Student: Which surface does the binder cover on this bacterial HTH merR-type domain-containing protein?
Target: MATRRKPDQKFVMISVVAERYSIHPQTLRLYEREGLIKPARSAGNTRLYDEEAIRRLEIILTLTRDLGVHLAGVEVILNMREQMERMQGEVDRLLEFVKRQAEERRADPNRQHALVRLHSGPLSKVR
Starting binder: MSIEEVREKIEKIREEQRKAKRKLIAFFAEEISSASSDGGGGESRDRREDLIKMFSFFFQYFANLAKSLSAIEKLLDPLEDEEEEEKS

Co-folded model of the target and the binder:
């Protein structure tokens, strides 16, 4: 049975993918060569299909098998999806940065100094 | 990174989003036109329904992105106002 040393990313070898989706490995290699699928590589240079590669493959098969979309159209869709996911990642990071800036500014001595310019400077109100 | 740089990045992302959205709409319009041309029967209708589902899936990314950009802008406005007061 599986021996688990630590949680691993889910990777699937090309032969398993070919069987699972009823695709000739040759067709999978064509998709890779055309830039439609981007499998990872192991240290031994074996193609490993991670979750993202599998999602791209499922989109390709839906577009080609079910919808009759040519590979050029498939490329447009896949490139668009990748671009949108990249944009979302950038936006998420910007949101986190701005959230931190707003929180830090609320506690920032320089922010308090700007407000305090109306009240004060070094008040000796230990009176 | 500065607050001003965030505004620049937002505008770049919005422009990129608009271009991507137009490309997706143009692609979808072309594919629907091709499907109508190939056949007008039930198979063509099923194909359109599946294309619309795929298109809607990608439009969800646009909606999520727009929501996030709006959230950033709401946080930026007061931060920018406070920086302007300090510079003046």
């Amino acid at each position: 049975m599986a021996t688990r040393r630590k949680p691993d990313q889910k990777f699937v070898m090309i032969s398993v993918v070919a069987e699972r989706y009823s695709i000739h490995p040759q067709t999978l290699r064509l998709y890779e060569r055309e830039g439609l699928i981007k499998p990872a590589r192991s240290a031994g240079n074996t193609r490993l299909y991670d979750e993202e590669a599998i999602r791209r493959l499922e989109i390709i098969l839906t577009l080609t098998r079910d919808l009759g979309v040519h590979l050029a159209g498939v490329e447009v869709i896949l490139n668009m999806r990748e671009q949108m996911e990249r944009m979302q990642g950038e936006v998420d990071r910007l949101l986190e940065f701005v959230k931190r800036q707003a929180e830090e500014r609320r506690a920032d001595p320089n922010r308090q100094h700007a407000l305090v310019r109306l009240h004060s400077g070094p008040l000796s109100k230990v009176r | 990174m500065s607050i001003e740089e965030v505004r620049e990045k937002i505008e770049k992302i919005r422009e990129e989003q608009r271009k991507a959205k137009r490309k997706l709409i143009a692609f979808f319009a072309e594919e629907i036109s091709s499907a109508s041309s190939d056949g007008g029967g039930g198979e063509s209708r099923d194909r359109r329904e599946d294309l619309i589902k795929m298109f809607s899936f990608f439009f969800q990314y646009f909606a999520n992105l727009a929501k996030s950009l709006s959230a950033i802008e709401k946080l930026l406005d007061p931060l920018e106002d406070e920086e302007e007061e300090e510079k003046s």

Tutor: A long, mostly helical stretch, from about L63 to R111 of the target. The binder's two helices lie along nonpolar target residues such as I77, M80, M84, M87, V91, L94 and V98, with arginines at the far end. All structures and effects here are computed predictions, not measurements. Each step mutates the parent sequence, the best binder so far, and only a predicted improvement is carried forward.

Student: Quick check on the first step, L51T with E82Q: gain, loss, or wash?

Tutor: A predicted wash. In binder helix 2, position 51 trades a glancing contact with target V69 for one with L67. Binder E82 forms salt bridges with target R105 and R111, while neutral glutamine only grazes R105. Those bridges seem dispensable, unless the other mutation compensates.

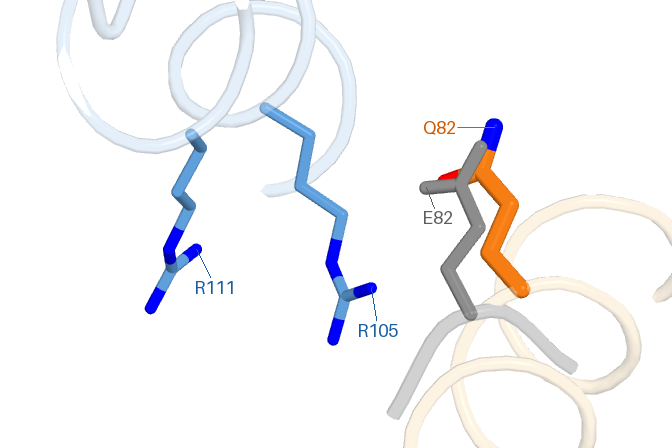
E82Q near target R105 and R111, with the old side chain gray, the new one orange and target residues blue. Throughout, dashed lines are the polar contacts of just the one model drawn; the text goes by what most predictions agree on, which may be fewer bonds.

Student: Could E16Q with E82A weaken the interaction?

Tutor: Unlikely; it should stay similar. In binder helix 1, E16 hydrogen-bonds to target Q83, touches M87 and sits near the like-charged E90. Glutamine removes the charge and keeps only the M87 contact, so relief from repulsion may offset the lost bond. Alanine at 82 still touches target R105, without salt bridges.

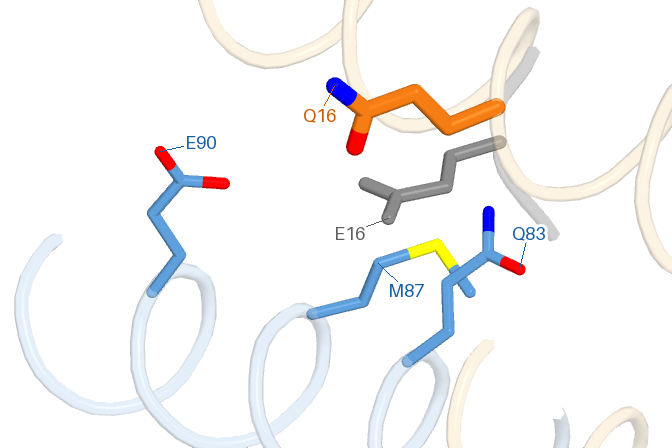
E16Q with target Q83, M87 and E90.

Student: True or false: A71E would favor binding relative to the parent sequence.

Tutor: False; predicted binding is about the same. A71, in binder helix 2, has no lasting target contact. Glutamate reaches target L95 and forms a salt bridge with K99, but such a pair may gain little over staying surrounded by water.

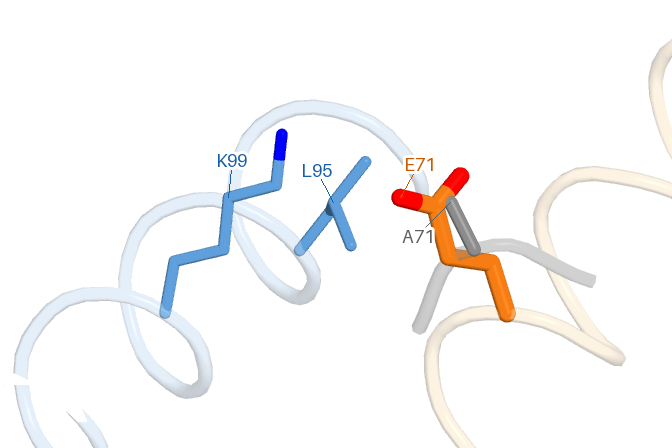
A71E with target L95 and K99.

Student: How does F58K with Y61W compare with the parent sequence in affinity?

Tutor: It is predicted to outperform it, so both mutations enter the parent sequence. In binder helix 2, F58 touches target I77 and M84; lysine keeps I77, presumably through its hydrocarbon stem. Y61 rests against target M84, and tryptophan extends that contact to Q88. The broader ring plausibly covers more surface, but neither mutation can take the credit alone.

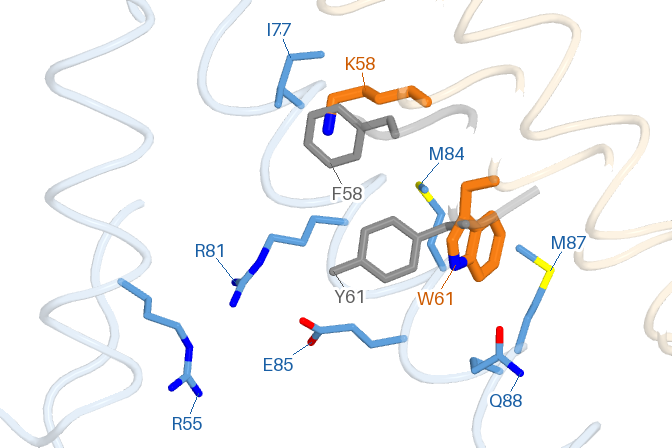
F58K and Y61W amid target residues including I77, M84 and Q88.

Student: Next step, W61N: gain, loss, or wash?

Tutor: A predicted loss. Tryptophan lies against target M84 and Q88, whereas the small, polar asparagine only brushes M84. Binder E16 also loses a salt bridge to target R86. This suggests that position 61 benefits from a large ring, though it doesn't tell us whether tryptophan beats tyrosine.

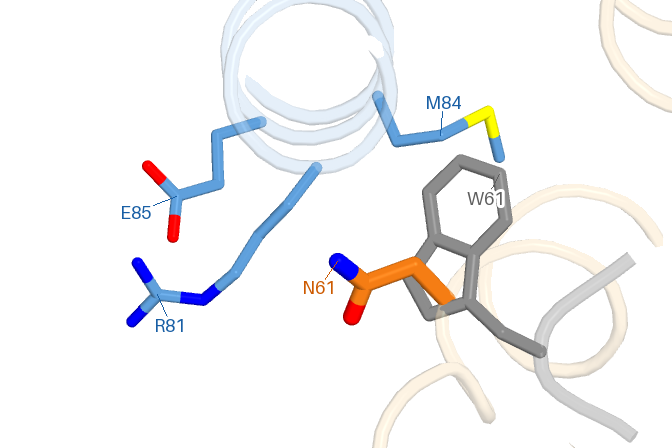
W61N near target R81, M84 and E85, with the old binder overlaid on the new pose.

Student: Could L24K with E82I weaken the interaction?

Tutor: Yes, it likely weakens it. Position 24, in binder helix 1, still touches target M80 but now brings a charge to that nonpolar side chain. Isoleucine at 82 replaces the salt bridges to target R105 and R111 with simple contact to R105. Earlier steps tolerate losing those bridges, so I suspect the lysine, though this pair doesn't isolate it.

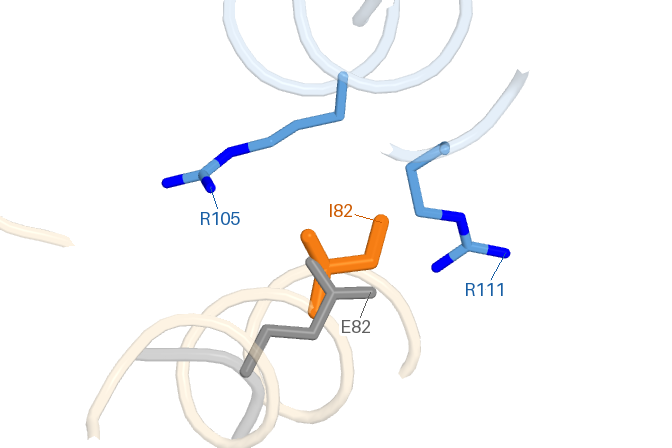
E82I with target R105 and R111.

Student: True or false: Q17L with L69I would favor binding.

Tutor: False; the prediction hardly moves. Q17, in binder helix 1, only skims target M87, while leucine settles against both M84 and M87. In helix 2, swapping L69 for the differently branched isoleucine loosens contact with target V91. The two may cancel, or neither may matter much.

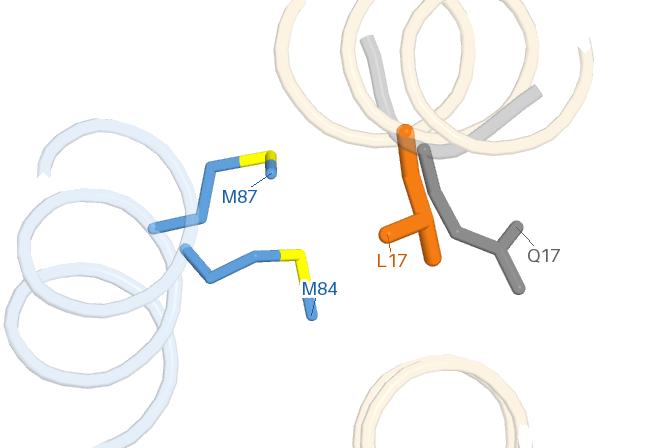
Q17L with target M84 and M87.

Student: Where does F27N stand against the parent sequence?

Tutor: It matches it closely in predicted affinity. F27, in binder helix 1, covers target G73, V76 and I77, and asparagine retains only V76. Binder E31 meanwhile gains hydrogen bonds to target H70, which may make up for the lost nonpolar contact.

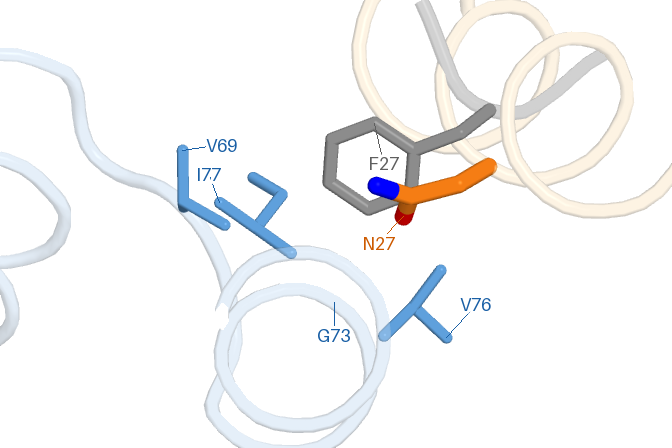
F27N with target V69, G73, V76 and I77.

Student: R47F with L65E: gain, loss, or wash?

Tutor: A large predicted loss. Both sit in binder helix 2. R47 leans on target L67, but phenylalanine finds no stable partner. L65 nestles among target M87, Q88 and V91; glutamate keeps V91 and makes a backbone hydrogen bond with Q88, but loses M87, as does binder I13. Burying a charge in that largely nonpolar patch is a plausible cause, although R47F may contribute.

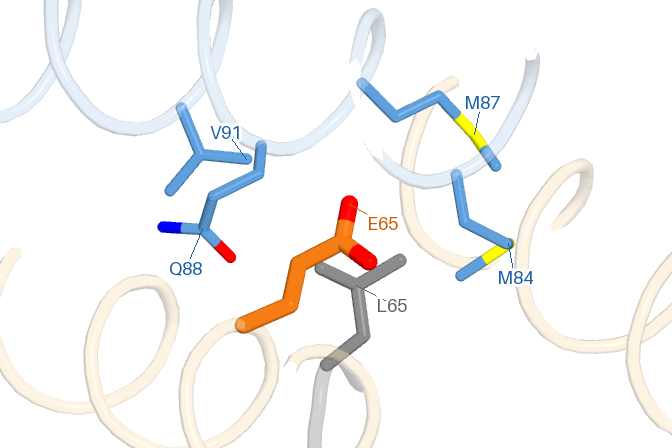
L65E with target M84, M87, Q88 and V91.

Student: Could the mutation E85K weaken the interaction?

Tutor: Unlikely; it should stay similar. Neither glutamate nor lysine at this position, near the end of binder helix 2, holds a contact with the target, which probably explains why reversing the charge matters so little.

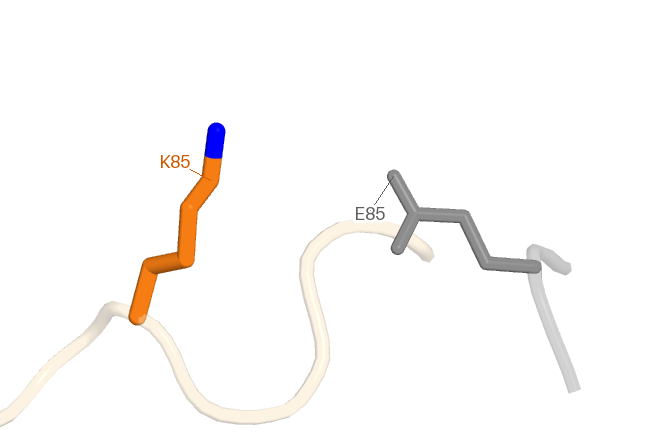
E85K, with the old binder overlaid on the new pose and no target residue close enough to draw.

Student: True or false: Q17A would favor binding.

Tutor: True, according to the prediction, and A17 joins the parent sequence. Both glutamine and alanine only graze target M87. Elsewhere, binder W61 gains a hydrogen bond to target Q88, while binder L65 loses contact with M87 and Q88, and binder I72 with V91. These contacts don't clearly explain the gain. Alanine favors helices and may let its neighbors settle, but that is conjecture.

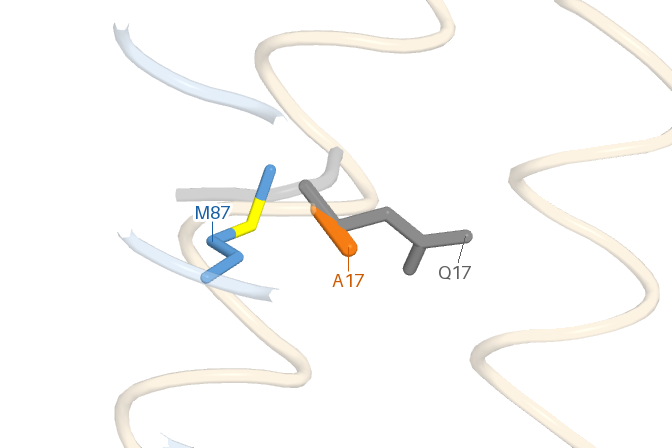
Q17A beside target M87.

Student: How does E16H with S68Q compare with the parent sequence now?

Tutor: Predicted affinity is about level. Histidine keeps the hydrogen bond to target Q83 and the contact with M87. In binder helix 2, S68 only brushes target V91, while the longer glutamine rests against it and hydrogen-bonds to Q88. A new hydrogen bond can add little when it merely replaces one to water.

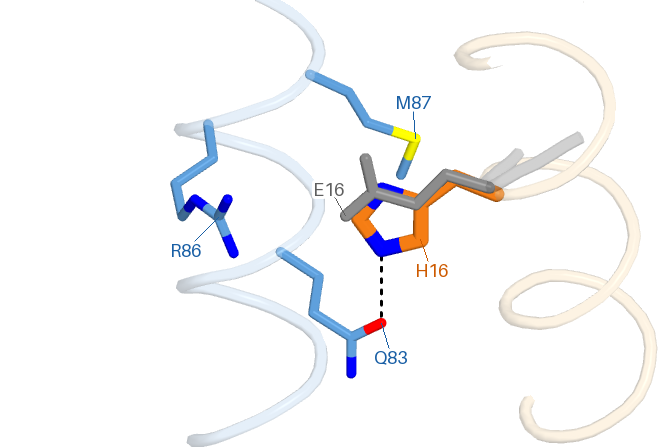
E16H with target Q83, R86 and M87.

Student: And L75I: gain, loss, or wash?

Tutor: A wash, as modelled. L75, in binder helix 2, meets target V98; isoleucine keeps that contact and also touches K99. The two side chains are equally large and similarly greasy, and this site appears to accept either shape.

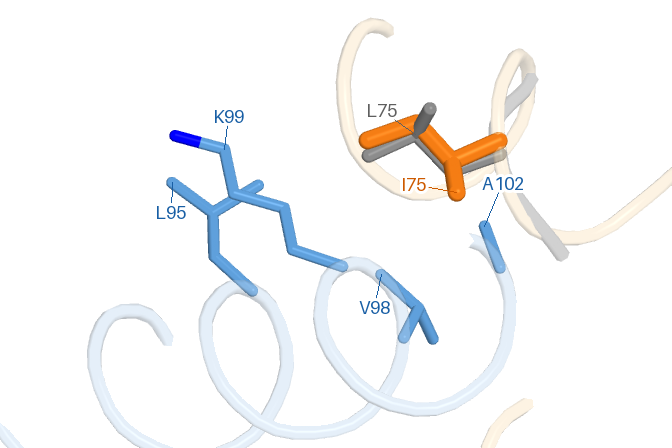
L75I with target L95, V98, K99 and A102.

Student: Could F62V weaken the interaction?

Tutor: Yes, it likely weakens it a great deal. F62, in binder helix 2, lies against target M84. Valine still touches M84, but the binder shifts position: its V6 loses target L94 and its E16 loses Q83, despite new contacts from its L65 and S68. The ring may help seat the whole binder in a way that a short, branched side chain cannot.

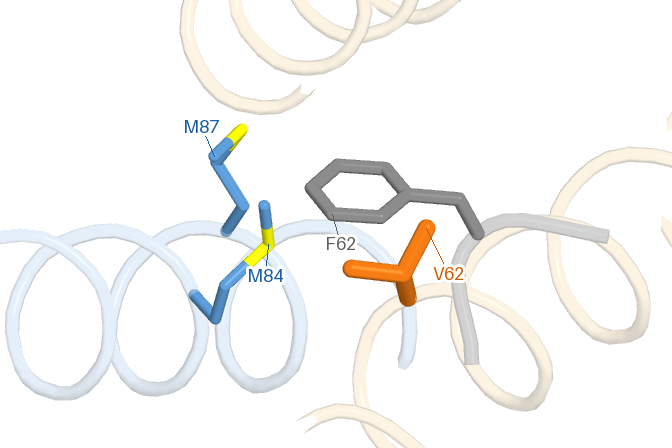
F62V with target M84 and M87.

Student: True or false: R7N with F62M would favor binding.

Tutor: False; it is predicted to disfavor binding strongly. The variant has no reliable placement on the target, so its contacts can't be read. In the parent sequence, R7 in helix 1 makes no lasting target contact, while F62 meets target M84. Given the valine result, losing the ring is the likelier cause, and flexible methionine may be no substitute. R7N is not ruled out, however.

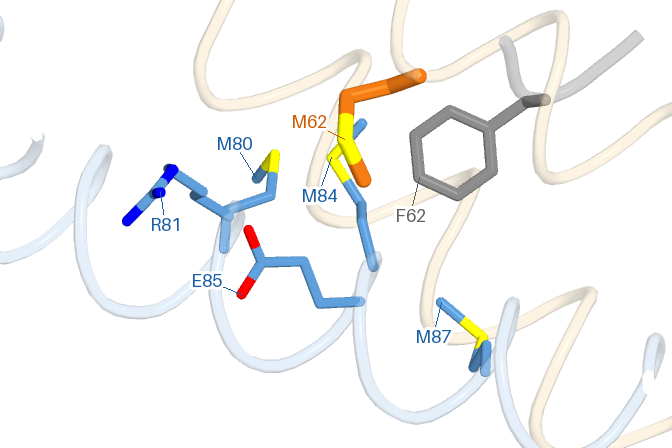
F62M near target M80, M84 and M87, with the variant overlaid on the earlier design's pose.

Student: How does E16N with D77T fare against the parent sequence?

Tutor: It comes out about even in predicted affinity. The shorter asparagine gives up the hydrogen bond to target Q83 and only skims M87. Position 77, in binder helix 2, stays clear of the target either way. Together with the glutamine and histidine variants, this suggests the Q83 bond is optional.

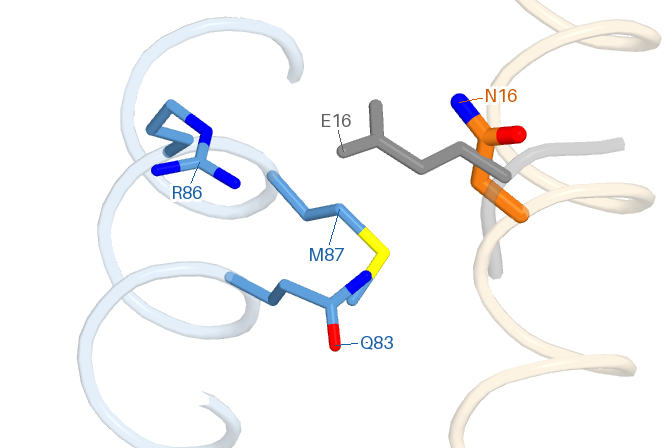
E16N with target Q83, R86 and M87.

Student: Quick check on R18G: gain, loss, or wash?

Tutor: A predicted wash. Neither residue at this position in binder helix 1 holds a target contact. Glycine generally destabilizes helices, though, so an unchanged interface prediction doesn't guarantee an equally stable binder.

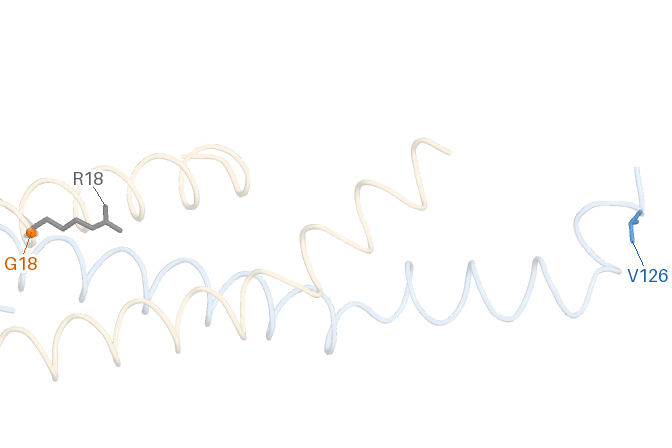
R18G with target V126.

Student: Could E11D with L24M weaken the interaction?

Tutor: Unlikely; it should stay similar. Position 11, in binder helix 1, stays off the target. Methionine at 24 preserves leucine's nonpolar contact with target M80, which fits the suspicion that lysine's charge is unwelcome there. Binder K58 gains contact with M80, while binder M54 loses target L67 and binder F62 loses M84. The ring at 62 may therefore matter for more than that contact.

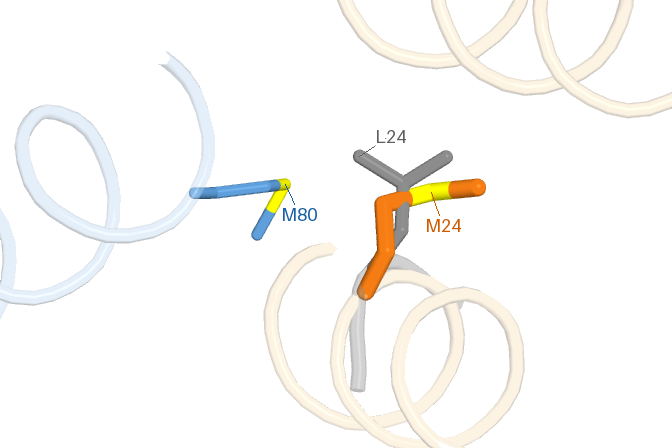
L24M with target M80.

Student: True or false: E82A alone would favor binding.

Tutor: False; binding should be essentially unaffected. Alanine replaces the salt bridge to target R105 with a plain contact. With no companion mutation, this is the clearest sign that the charge at 82 is dispensable, perhaps because binder E86 can also pair with R105.

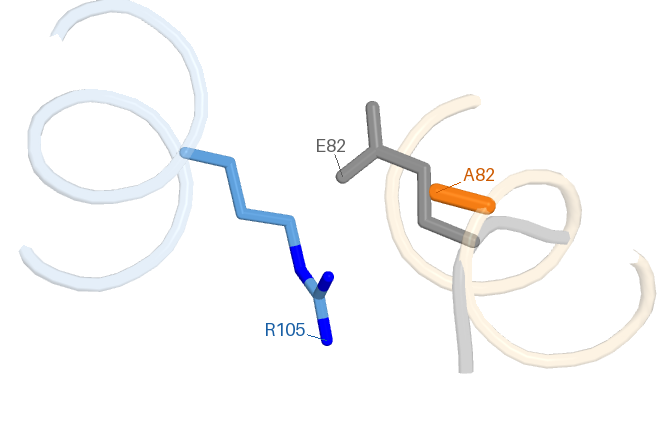
E82A with target R105.

Student: Which design is best overall?

Tutor: The one carrying Q17A, F58K and Y61W. It is predicted to bind better than the starting binder, and its interface is modelled with confidence.
Final binder: MSIEEVREKIEKIREEARKAKRKLIAFFAEEISSASSDGGGGESRDRREDLIKMFSFKFQWFANLAKSLSAIEKLLDPLEDEEEEEKS

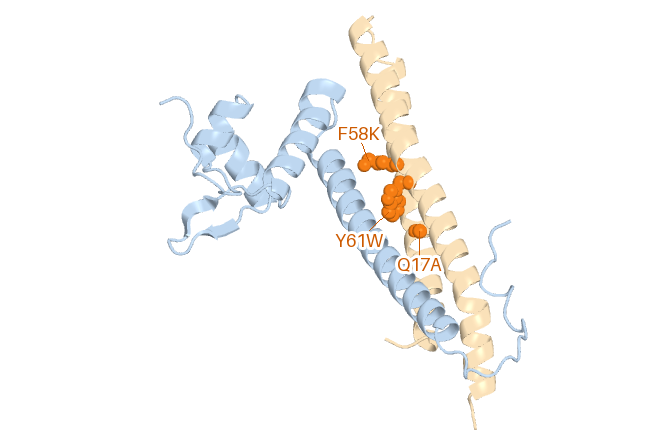
The final complex, with the target pale blue, the binder pale orange and side chains that differ from the start as orange spheres.

Student: So what does this target want from a binder?

Tutor: The predictions favor nonpolar coverage of its helix, especially around target M84, M87, Q88 and V91. On the binder, that means phenylalanine at 62, a large ring such as tryptophan at 61 and alanine at 17, with lysine accepted at 58. Evidence from paired mutations also points to leucine at 65 and leucine or methionine at 24, facing target M80. Binder V6, I13, I72 and L79 extend the contact along the helix, though no step tests them.

The predictions are tolerant at binder positions 16, 27, 75 and 82, and show no benefit from an extra salt bridge at 71. They argue against giving up the ring at 62 or shrinking 61 to a small polar residue and, less certainly, against putting a charge at 24 or 65.